The target is the GIY-YIG domain of UvrABC system protein C from Salinispora tropica.

Target sequence: ESPGVYRFRDGTGRVIYVGKARNLRNRLNSYFADPVNLHQRTRQMVFTAESVDWISVATEVEALQQEFTEIKQYDPRFNV

Starting antibody Fv, with VH and VL each numbered sequentially: VH: EVTLKESGPALVKPTQTLTLTCTFSGFPTVGTVYGIGWIRQPPGKALEWLANIHFIVGENYNPSLKNRLTISKDTSKNQVVLTMTNMDPVDTATYYCARNRMHIFDVWGQGTMVTVSS VL: DIQMTQSPSSLSASVGDRVTITCLASEDISGWLAWYQQKPGKAPKLLIYAADTLESGVPSRFSGSGSGTDYTLTISSLQPEDFATYYCQQYFHRPFTFGGGTKVEIK

Computed backbone of the complex, before any changes:
């Protein structure tokens, strides 16, 4: 899998969390673990989420830049 | 418009391996949080989760049955296959496939009855 | 394994009655609980997830509540189409277990 940026959305389609990963597959795998094994902050986000989508980018630097842009664009509830 | 349909034998003899196929449509397998799970229900009894498979991640198995279960996907055919080895009369049940999201099942197939007897 | 105990196992009620079904988890499941409705000869239908969130298309007379180990499904005014068996499911930790069911029958 490649570096990239992913977006979780609630039932209305609103983006509620934006994240980046060096390996999209490994990062998305972690979100589908049993809830008991998730970090507490992650539990709250996935509790609300109804969908996720993503975009692959060429490098980790591009992933970081894209993540910053999307957080600014969407002002997601679960990002700081 | 999301549909799922179970197919496989109605009758299996003890010790045989059961193979069930879930054929689905109406949602993408690329870029999705969804997967397919299998749940069974013995006649007049409660539901039991067997396994699920996510399209971008991996498989999960009920620990009490994982020695007997294999779940696999063929996204080119929109199919998920469950095999269960060493069938026994206590495994007689209706077997459902269902679309899963975070281990809950939002759209179900009609189910297929599998009877295990000599 | 997390065991889910439903009560009552069956009940009889009239159209218009308020019906309450409980589900007890053997350990804290932190709201990771779903409710399903199943009519005879049919597959289950998801009603509620996250303890209290209605699935799309589910009538507002259904509601869920609870936290920790104690969870409740309420039907505020029972309708003829609500006579079915109801199951809770925890999805906090595998195996993702179901309750034994509550059969709601017409009085």
């Amino acid at each position: 899998e490649s570096p990239g940026v992913y977006r979780f959305r609630d039932g209305t389609g609103r983006v509620i969390y934006v994240g980046k990963a060096r390996n999209l597959r490994n990062r998305l795998n972690s979100y589908f673990a049993d809830p008991v094994n998730l970090h507490q902050r992650t539990r709250q986000m996935v509790f609300t989420a109804e969908s996720v989508d993503w975009i692959s980018v060429a490098t980790e630097v591009e992933a970081l830049q894209q993540e910053f842009t999307e957080i600014k664009q969407y002002d997601p509830r679960f990002n700081v | 418009e999301v549909t799922l349909k179970e197919s496989g034998p109605a009758l299996v003899k003890p010790t045989q391996t059961l193979t069930l196929t879930c054929t689905f449509s109406g949602f993408p397998t690329v870029g999705t949080v969804y997967g397919i799970g299998w749940i069974r229900q013995p006649p007049g009894k409660a539901l039991e989760w067997l396994a699920n498979i996510h399209f971008i991640v991996g498989e999960n198995y009920n620990p009490s049955l994982k020695n007997r279960l294999t779940i696999s996907k063929d996204t080119s055919k929109n199919q998920v296959v469950l095999t269960m080895t060493n069938m026994d009369p206590v495994d007689t049940a209706t077997y459902y496939c269902a679309r899963n999201r975070m281990h809950i099942f939002d759209v179900w197939g009609q189910g297929t009855m599998v009877t295990v007897s000599s | 394994d997390i065991q889910m105990t439903q009560s009552p196992s069956s009940l009889s009620a009239s159209v218009g009655d308020r019906v309450t079904i409980t589900c007890l988890a053997s350990e804290d499941i932190s709201g990771w609980l779903a409710w399903y409705q199943q009519k005879p000869g049919k597959a289950p239908k998801l009603l509620i997830y996250a303890a209290d969130t209605l699935e799309s298309g589910v009538p507002s007379r259904f509601s869920g509540s609870g936290s920790g180990t104690d969870y409740t499904l309420t039907i505020s005014s029972l309708q003829p189409e609500d006579f079915a068996t109801y199951y809770c499911q925890q999805y906090f930790h595998r195996p993702f277990t179901f309750g034994g069911g509550t059969k709601v029958e017409i009085k």

All structures and outcomes here are a model's predictions, and none has been tested experimentally.

## Variant 1

The swaps are F to Y at position 92 and H to S at position 93, both in VL. This variant is probably a poorer predicted binder, so the start remains the working design. VL H93 hydrogen-bonds to target D34 and rests against V36, whereas the short serine hardly reaches D34. VL Y92 keeps the backbone bond to target V36 but loses P35 and R43. Either swap could be responsible.

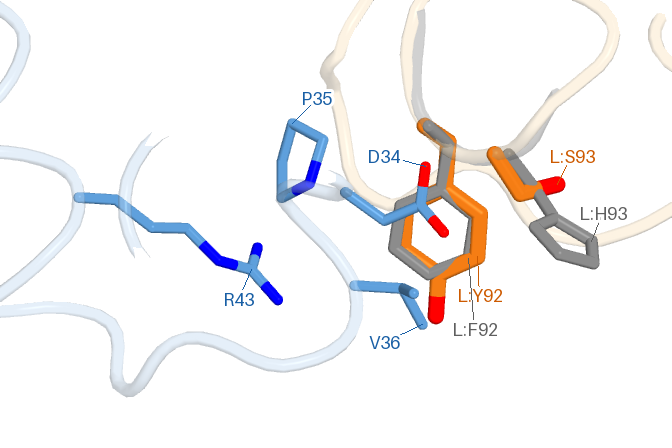
VL F to Y at 92 and H to S at 93 near target D34, P35, V36 and R43, with the old binder overlaid on the new pose (old side chains gray, new orange, target blue). Here and below, any dashes link polar atoms that lie close in one sampled model; the text goes by what most predictions agree on, which may be fewer bonds.

## Variant 2

VH takes T to W at position 32 and I to Y at position 56, and VL takes F to N at position 92. The result is far less likely to bind, by the model, and is dropped. Previously, VH I56 lies against target F32 and W54, VL F92 meets target P35, V36 and R43, and VH T32 has no stable partner. The variant cannot be placed reliably, so there are no new contacts to explain the drop.

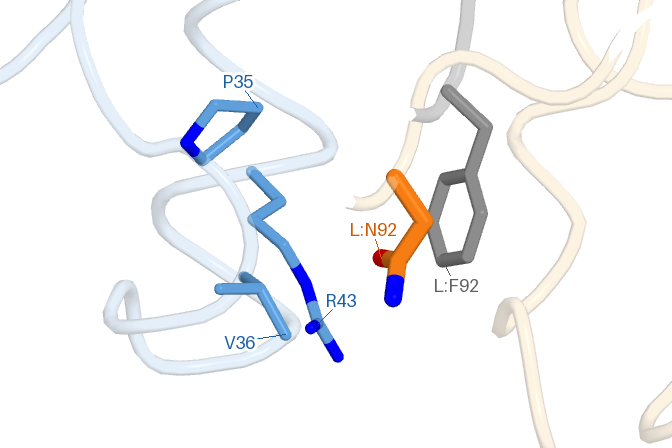
VL F to N at 92, with target P35, V36 and R43.

## Variant 3

H to F at position 103 of VH comes with G to D at position 31 of VL. The pair is predicted to improve binding, and both enter the working design. VH 103 trades a hydrogen bond to the target F32 backbone for nonpolar contact with P35, whose ring is a natural partner for an aromatic. VL D31 makes no lasting contact. Meanwhile, target E50 gains a backbone bond to VH V33 and a hydrogen bond to VH Y34, so some of the benefit may be indirect.

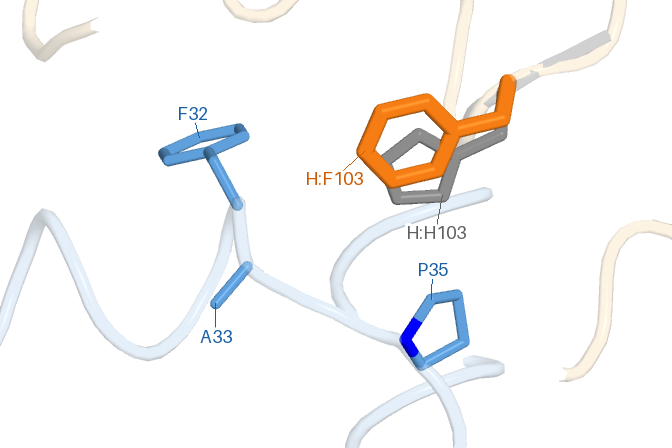
VH H to F at 103 near target F32, A33 and P35, with the old binder overlaid on the new pose.

## Variant 4

Next are M to I at position 102 of VH and F to Y at position 92 of VL. Predicted binding is about the same, and neither is kept. VH M102 now lies against target P35, R43, V46 and F47, and isoleucine retains all but R43. VL 92 also loses that arginine. New packing by VL W32 and Y91 may compensate.

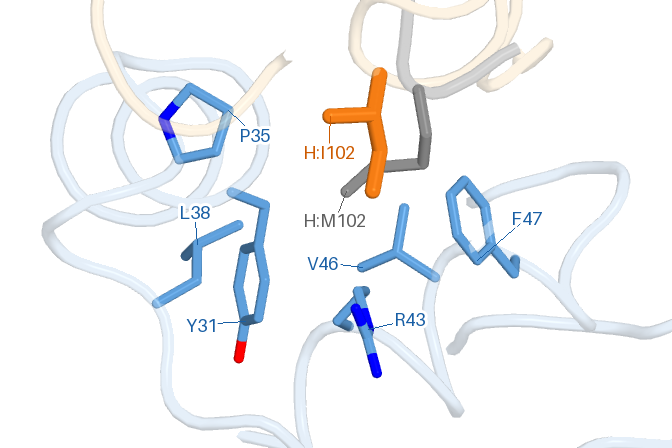
VH M to I at 102, with target P35, R43, V46 and F47.

## Variant 5

This variant combines V to I at position 33 of VH with W to L at position 32 and R to Y at position 94 of VL. It performs about as well in silico, leaving the working design unchanged. VH I33 loses target F8, A49 and the backbone bond to E50. VL 32 moves from target Q40 and R43 to F47, while VL Y94 holds target D34 as the arginine did. Added contacts from VH M102 and F103 may offset the losses.

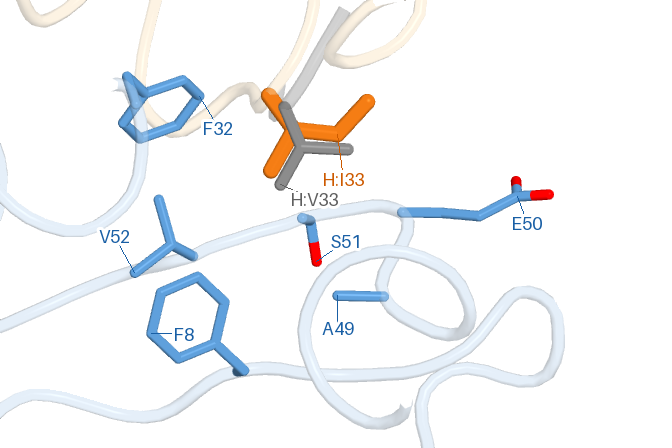
VH V to I at 33, with target F8, F32 and A49 through V52.

## Variant 6

VH gets M to F at position 102 and F to Y at position 103. By the model, binding is about as likely as before, and the swaps are set aside. VH F102 keeps target V46 but exchanges P35, R43 and F47 for F32. VH Y103 keeps target P35, adds F32 and A33, and hydrogen-bonds to the F32 backbone. The rings seem to redistribute contact without a net gain.

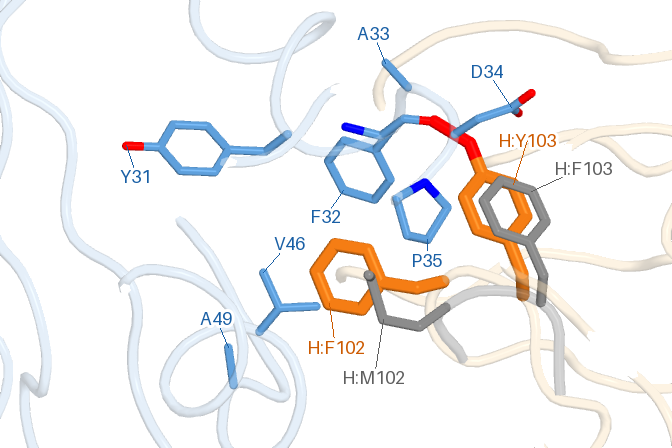
VH M to F at 102 and F to Y at 103, with target F32, A33, P35 and V46.

## Variant 7

Here H to K at position 54 of VH accompanies F to Y at position 92 of VL. The variant underperforms in silico and is discarded. VH K54 still touches target F32, while VL Y92 loses target R43. Since the same tyrosine is tolerated in variant 4, lysine is the likelier cause, perhaps because a flexible, charged side chain suits target F32 less well than a ring.

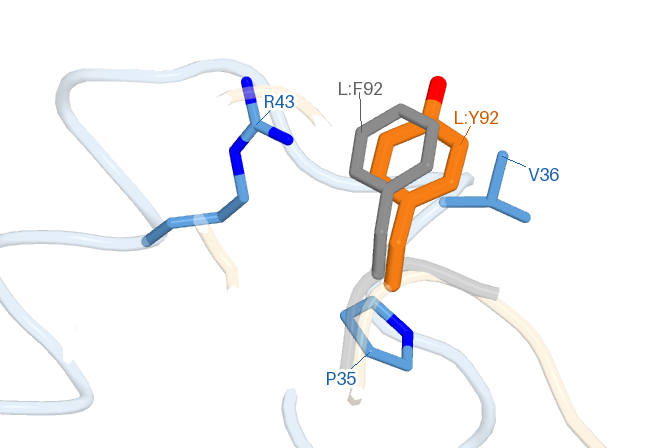
VL F to Y at 92, with target P35, V36 and R43.

## Variant 8

The swaps, all in VH, are G to N at position 31, V to I at position 33 and M to I at position 102. Together they are predicted to impair binding, so none carries forward. The binder shifts, and the backbone bonds from VH 31 to target V52 and from VH 33 to target E50 disappear. VH N31 bonds to target W54 instead, and VH I102 leaves its old patch for target F32. Losing the backbone pairing along the target's strand is a plausible cause.

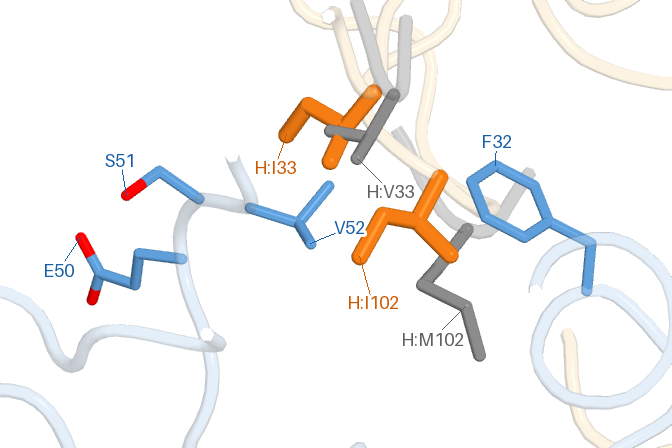
VH V to I at 33 and M to I at 102 near target F32, E50, S51 and V52, with the old binder overlaid on the new pose.

## Variant 9

VH receives H to R at position 54 and R to D at position 101. This is a slightly poorer predicted binder, and the working design stands. VH R54 stays against target F32. VH R101 forms a salt bridge with target E50, leans on F47 and bonds to its backbone, but aspartate only grazes F47 and A49. A short acid probably fits poorly near a glutamate, though new VL contacts with target F47 may soften the loss.

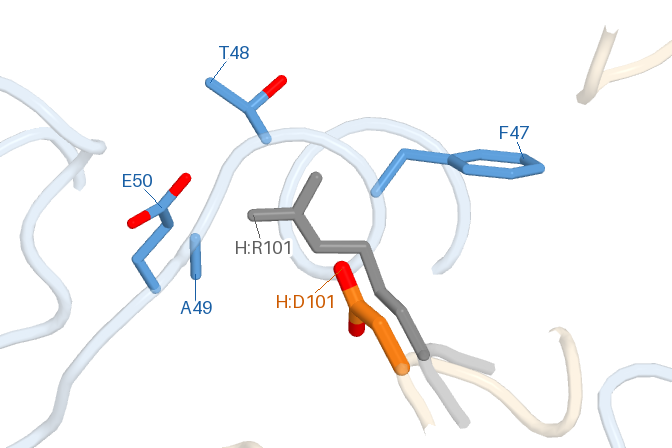
VH R to D at 101, with target F47, T48, A49 and E50.

## Variant 10

H to W at position 54 of VH is paired with S to Y at position 30 of VL. The variant outperforms the working design in silico and replaces it. Like histidine, VH W54 sits against target F32, but it also hydrogen-bonds to that residue's backbone. VL 30 goes from brushing target R43 to having no stable contact. The indole, with its broad face and NH donor, is the likelier contributor, although it is not tested alone.

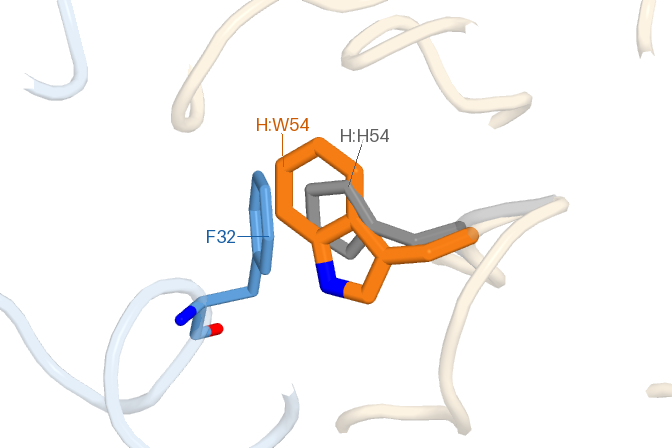
VH H to W at 54, with target F32.

## Variant 11

The VH swaps are W to Y at position 54, V to I at position 57 and M to F at position 102. Predicted binding hardly moves, and they are not adopted. VH Y54 keeps the packing on target F32 without the hydrogen bond, and VH I57 loses target L28 and N29. VH F102 trades target P35 and F47 for F8, Y31 and F32, an aromatic cluster that may make up the difference.

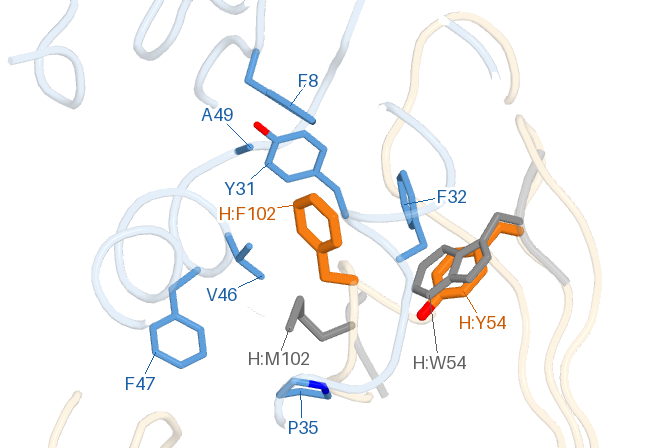
VH M to F at 102 and W to Y at 54, with target F8, Y31, F32 and V46.

## Variant 12

This time G to S at position 31 of VH joins F to Y at position 92 of VL. The variant is about level in silico, so the working design stays. VH S31 preserves the backbone pairing with target V52 and adds a hydrogen bond there, and VL Y92 retains target V36 and R43. Such similar contacts fit the unchanged outcome.

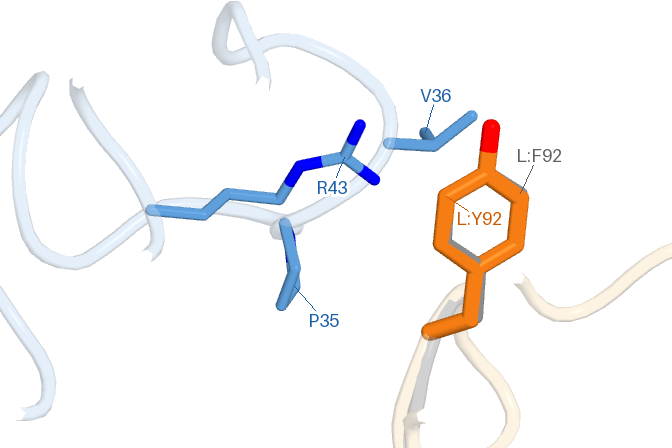
VL F to Y at 92, beside target P35, V36 and R43.

## Variant 13

VH takes Y to H at position 34 and F to I at position 103. The model finds this variant less likely to bind, and it is dropped. VH Y34 hydrogen-bonds to target E50, which the shorter histidine scarcely reaches. VH I103 gives up target P35 and finds no replacement. Either loss could matter.

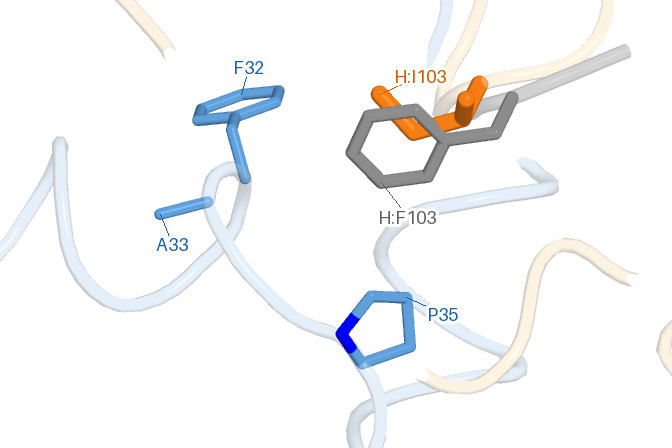
VH F to I at 103, with target F32, A33 and P35.

## Variant 14

In VH, N to Y at position 60 comes with F to H at position 103. The result is a comparable predicted binder, and neither swap is kept. VH 60 goes from skimming target F32 to resting on A33. VH H103 maintains contact with target P35 and bonds to the F32 and A33 backbones, suggesting that a polar ring can also serve here.

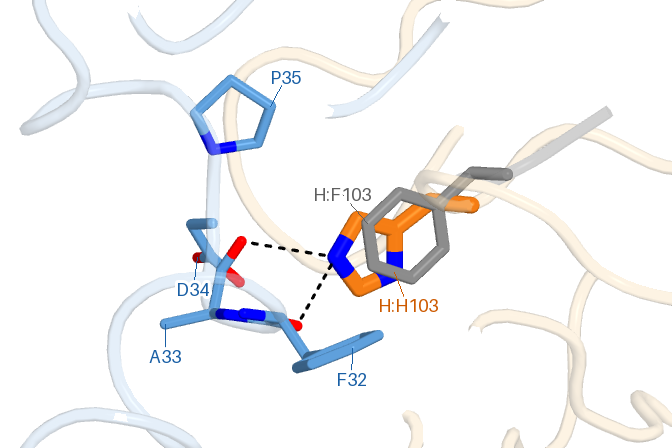
VH F to H at 103, with target F32, A33, D34 and P35.

## Variant 15

The swaps are V to M at position 33 and F to I at position 103 of VH, plus W to L at position 32 of VL. This is a better predicted binder and becomes the working design. VH M33 keeps valine's contacts, including the backbone bond to target E50, and extends to F8 and V52. Its flexible, unbranched chain may fit this largely nonpolar site better.

VH I103 again loses target P35, but VL 32 now moves onto that proline from target R43 and F47. That cover, or the retained VH Y34, could explain the contrast with variant 13, though no swap is isolated.

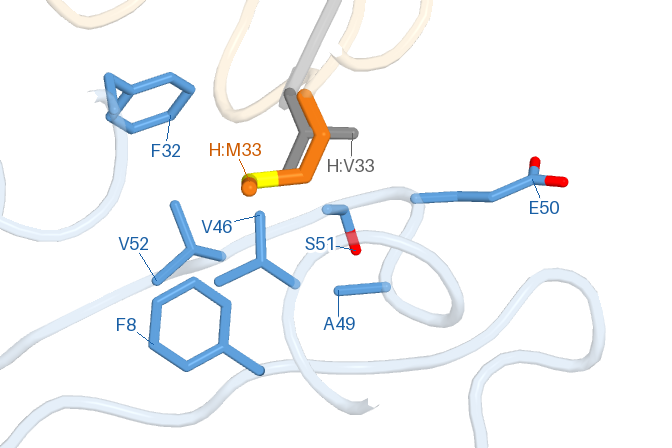
VH V to M at 33, with target F8, F32 and A49 through V52.

## What the predictions favor

The best design overall comes from variant 15: VH: EVTLKESGPALVKPTQTLTLTCTFSGFPTVGTMYGIGWIRQPPGKALEWLANIWFIVGENYNPSLKNRLTISKDTSKNQVVLTMTNMDPVDTATYYCARNRMIIFDVWGQGTMVTVSS VL: DIQMTQSPSSLSASVGDRVTITCLASEDIYDLLAWYQQKPGKAPKLLIYAADTLESGVPSRFSGSGSGTDYTLTISSLQPEDFATYYCQQYFHRPFTFGGGTKVEIK

It differs from the start by VH M33, W54 and I103 and VL Y30, D31 and L32. It is a far better predicted binder than the starting Fv, although confidence in its modelled interface is only moderate.

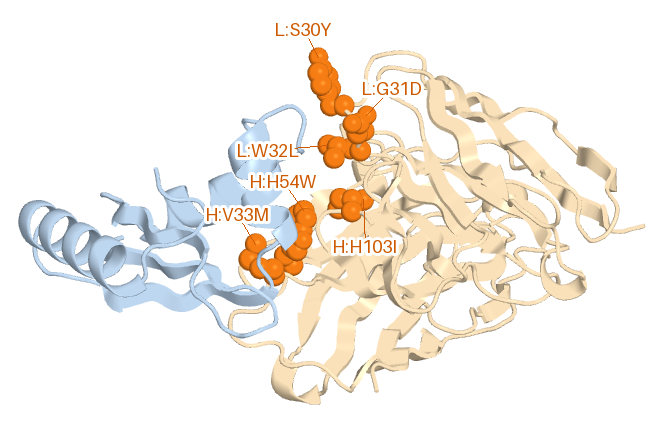
The whole final complex, with the target pale blue, the binder pale orange and side chains that differ from the start as orange spheres.

The predictions favor surrounding target F32 with hydrophobic side chains: methionine at VH 33, tryptophan at VH 54 and aliphatic residues at VH 56 and 57. The tryptophan's hydrogen bond is absent from the final model, so packing looks like its steadier role. Along the target's strand, they favor backbone bonds from VH 31 and 33 to target V52 and E50, with glycine or serine at VH 31 and tyrosine at VH 34.

Target F47 is covered by VH R101, M102 and I104 and VL Y49, and VH 102 appears to tolerate other hydrophobic residues. The target loop from D34 to V36 is best served by an aromatic at VL 92, where tyrosine shows no advantage over phenylalanine, and by polar partners for the aspartate in VL H93 and R94. A ring at VH 103 seems dispensable in some settings.

The cautions all come from combined swaps. The predictions argue against small polar residues at VL 92 or 93, lysine or arginine at VH 54, an acid at VH 101, histidine at VH 34, and combinations that pull VH 31 and 33 out of their backbone pairing with the target.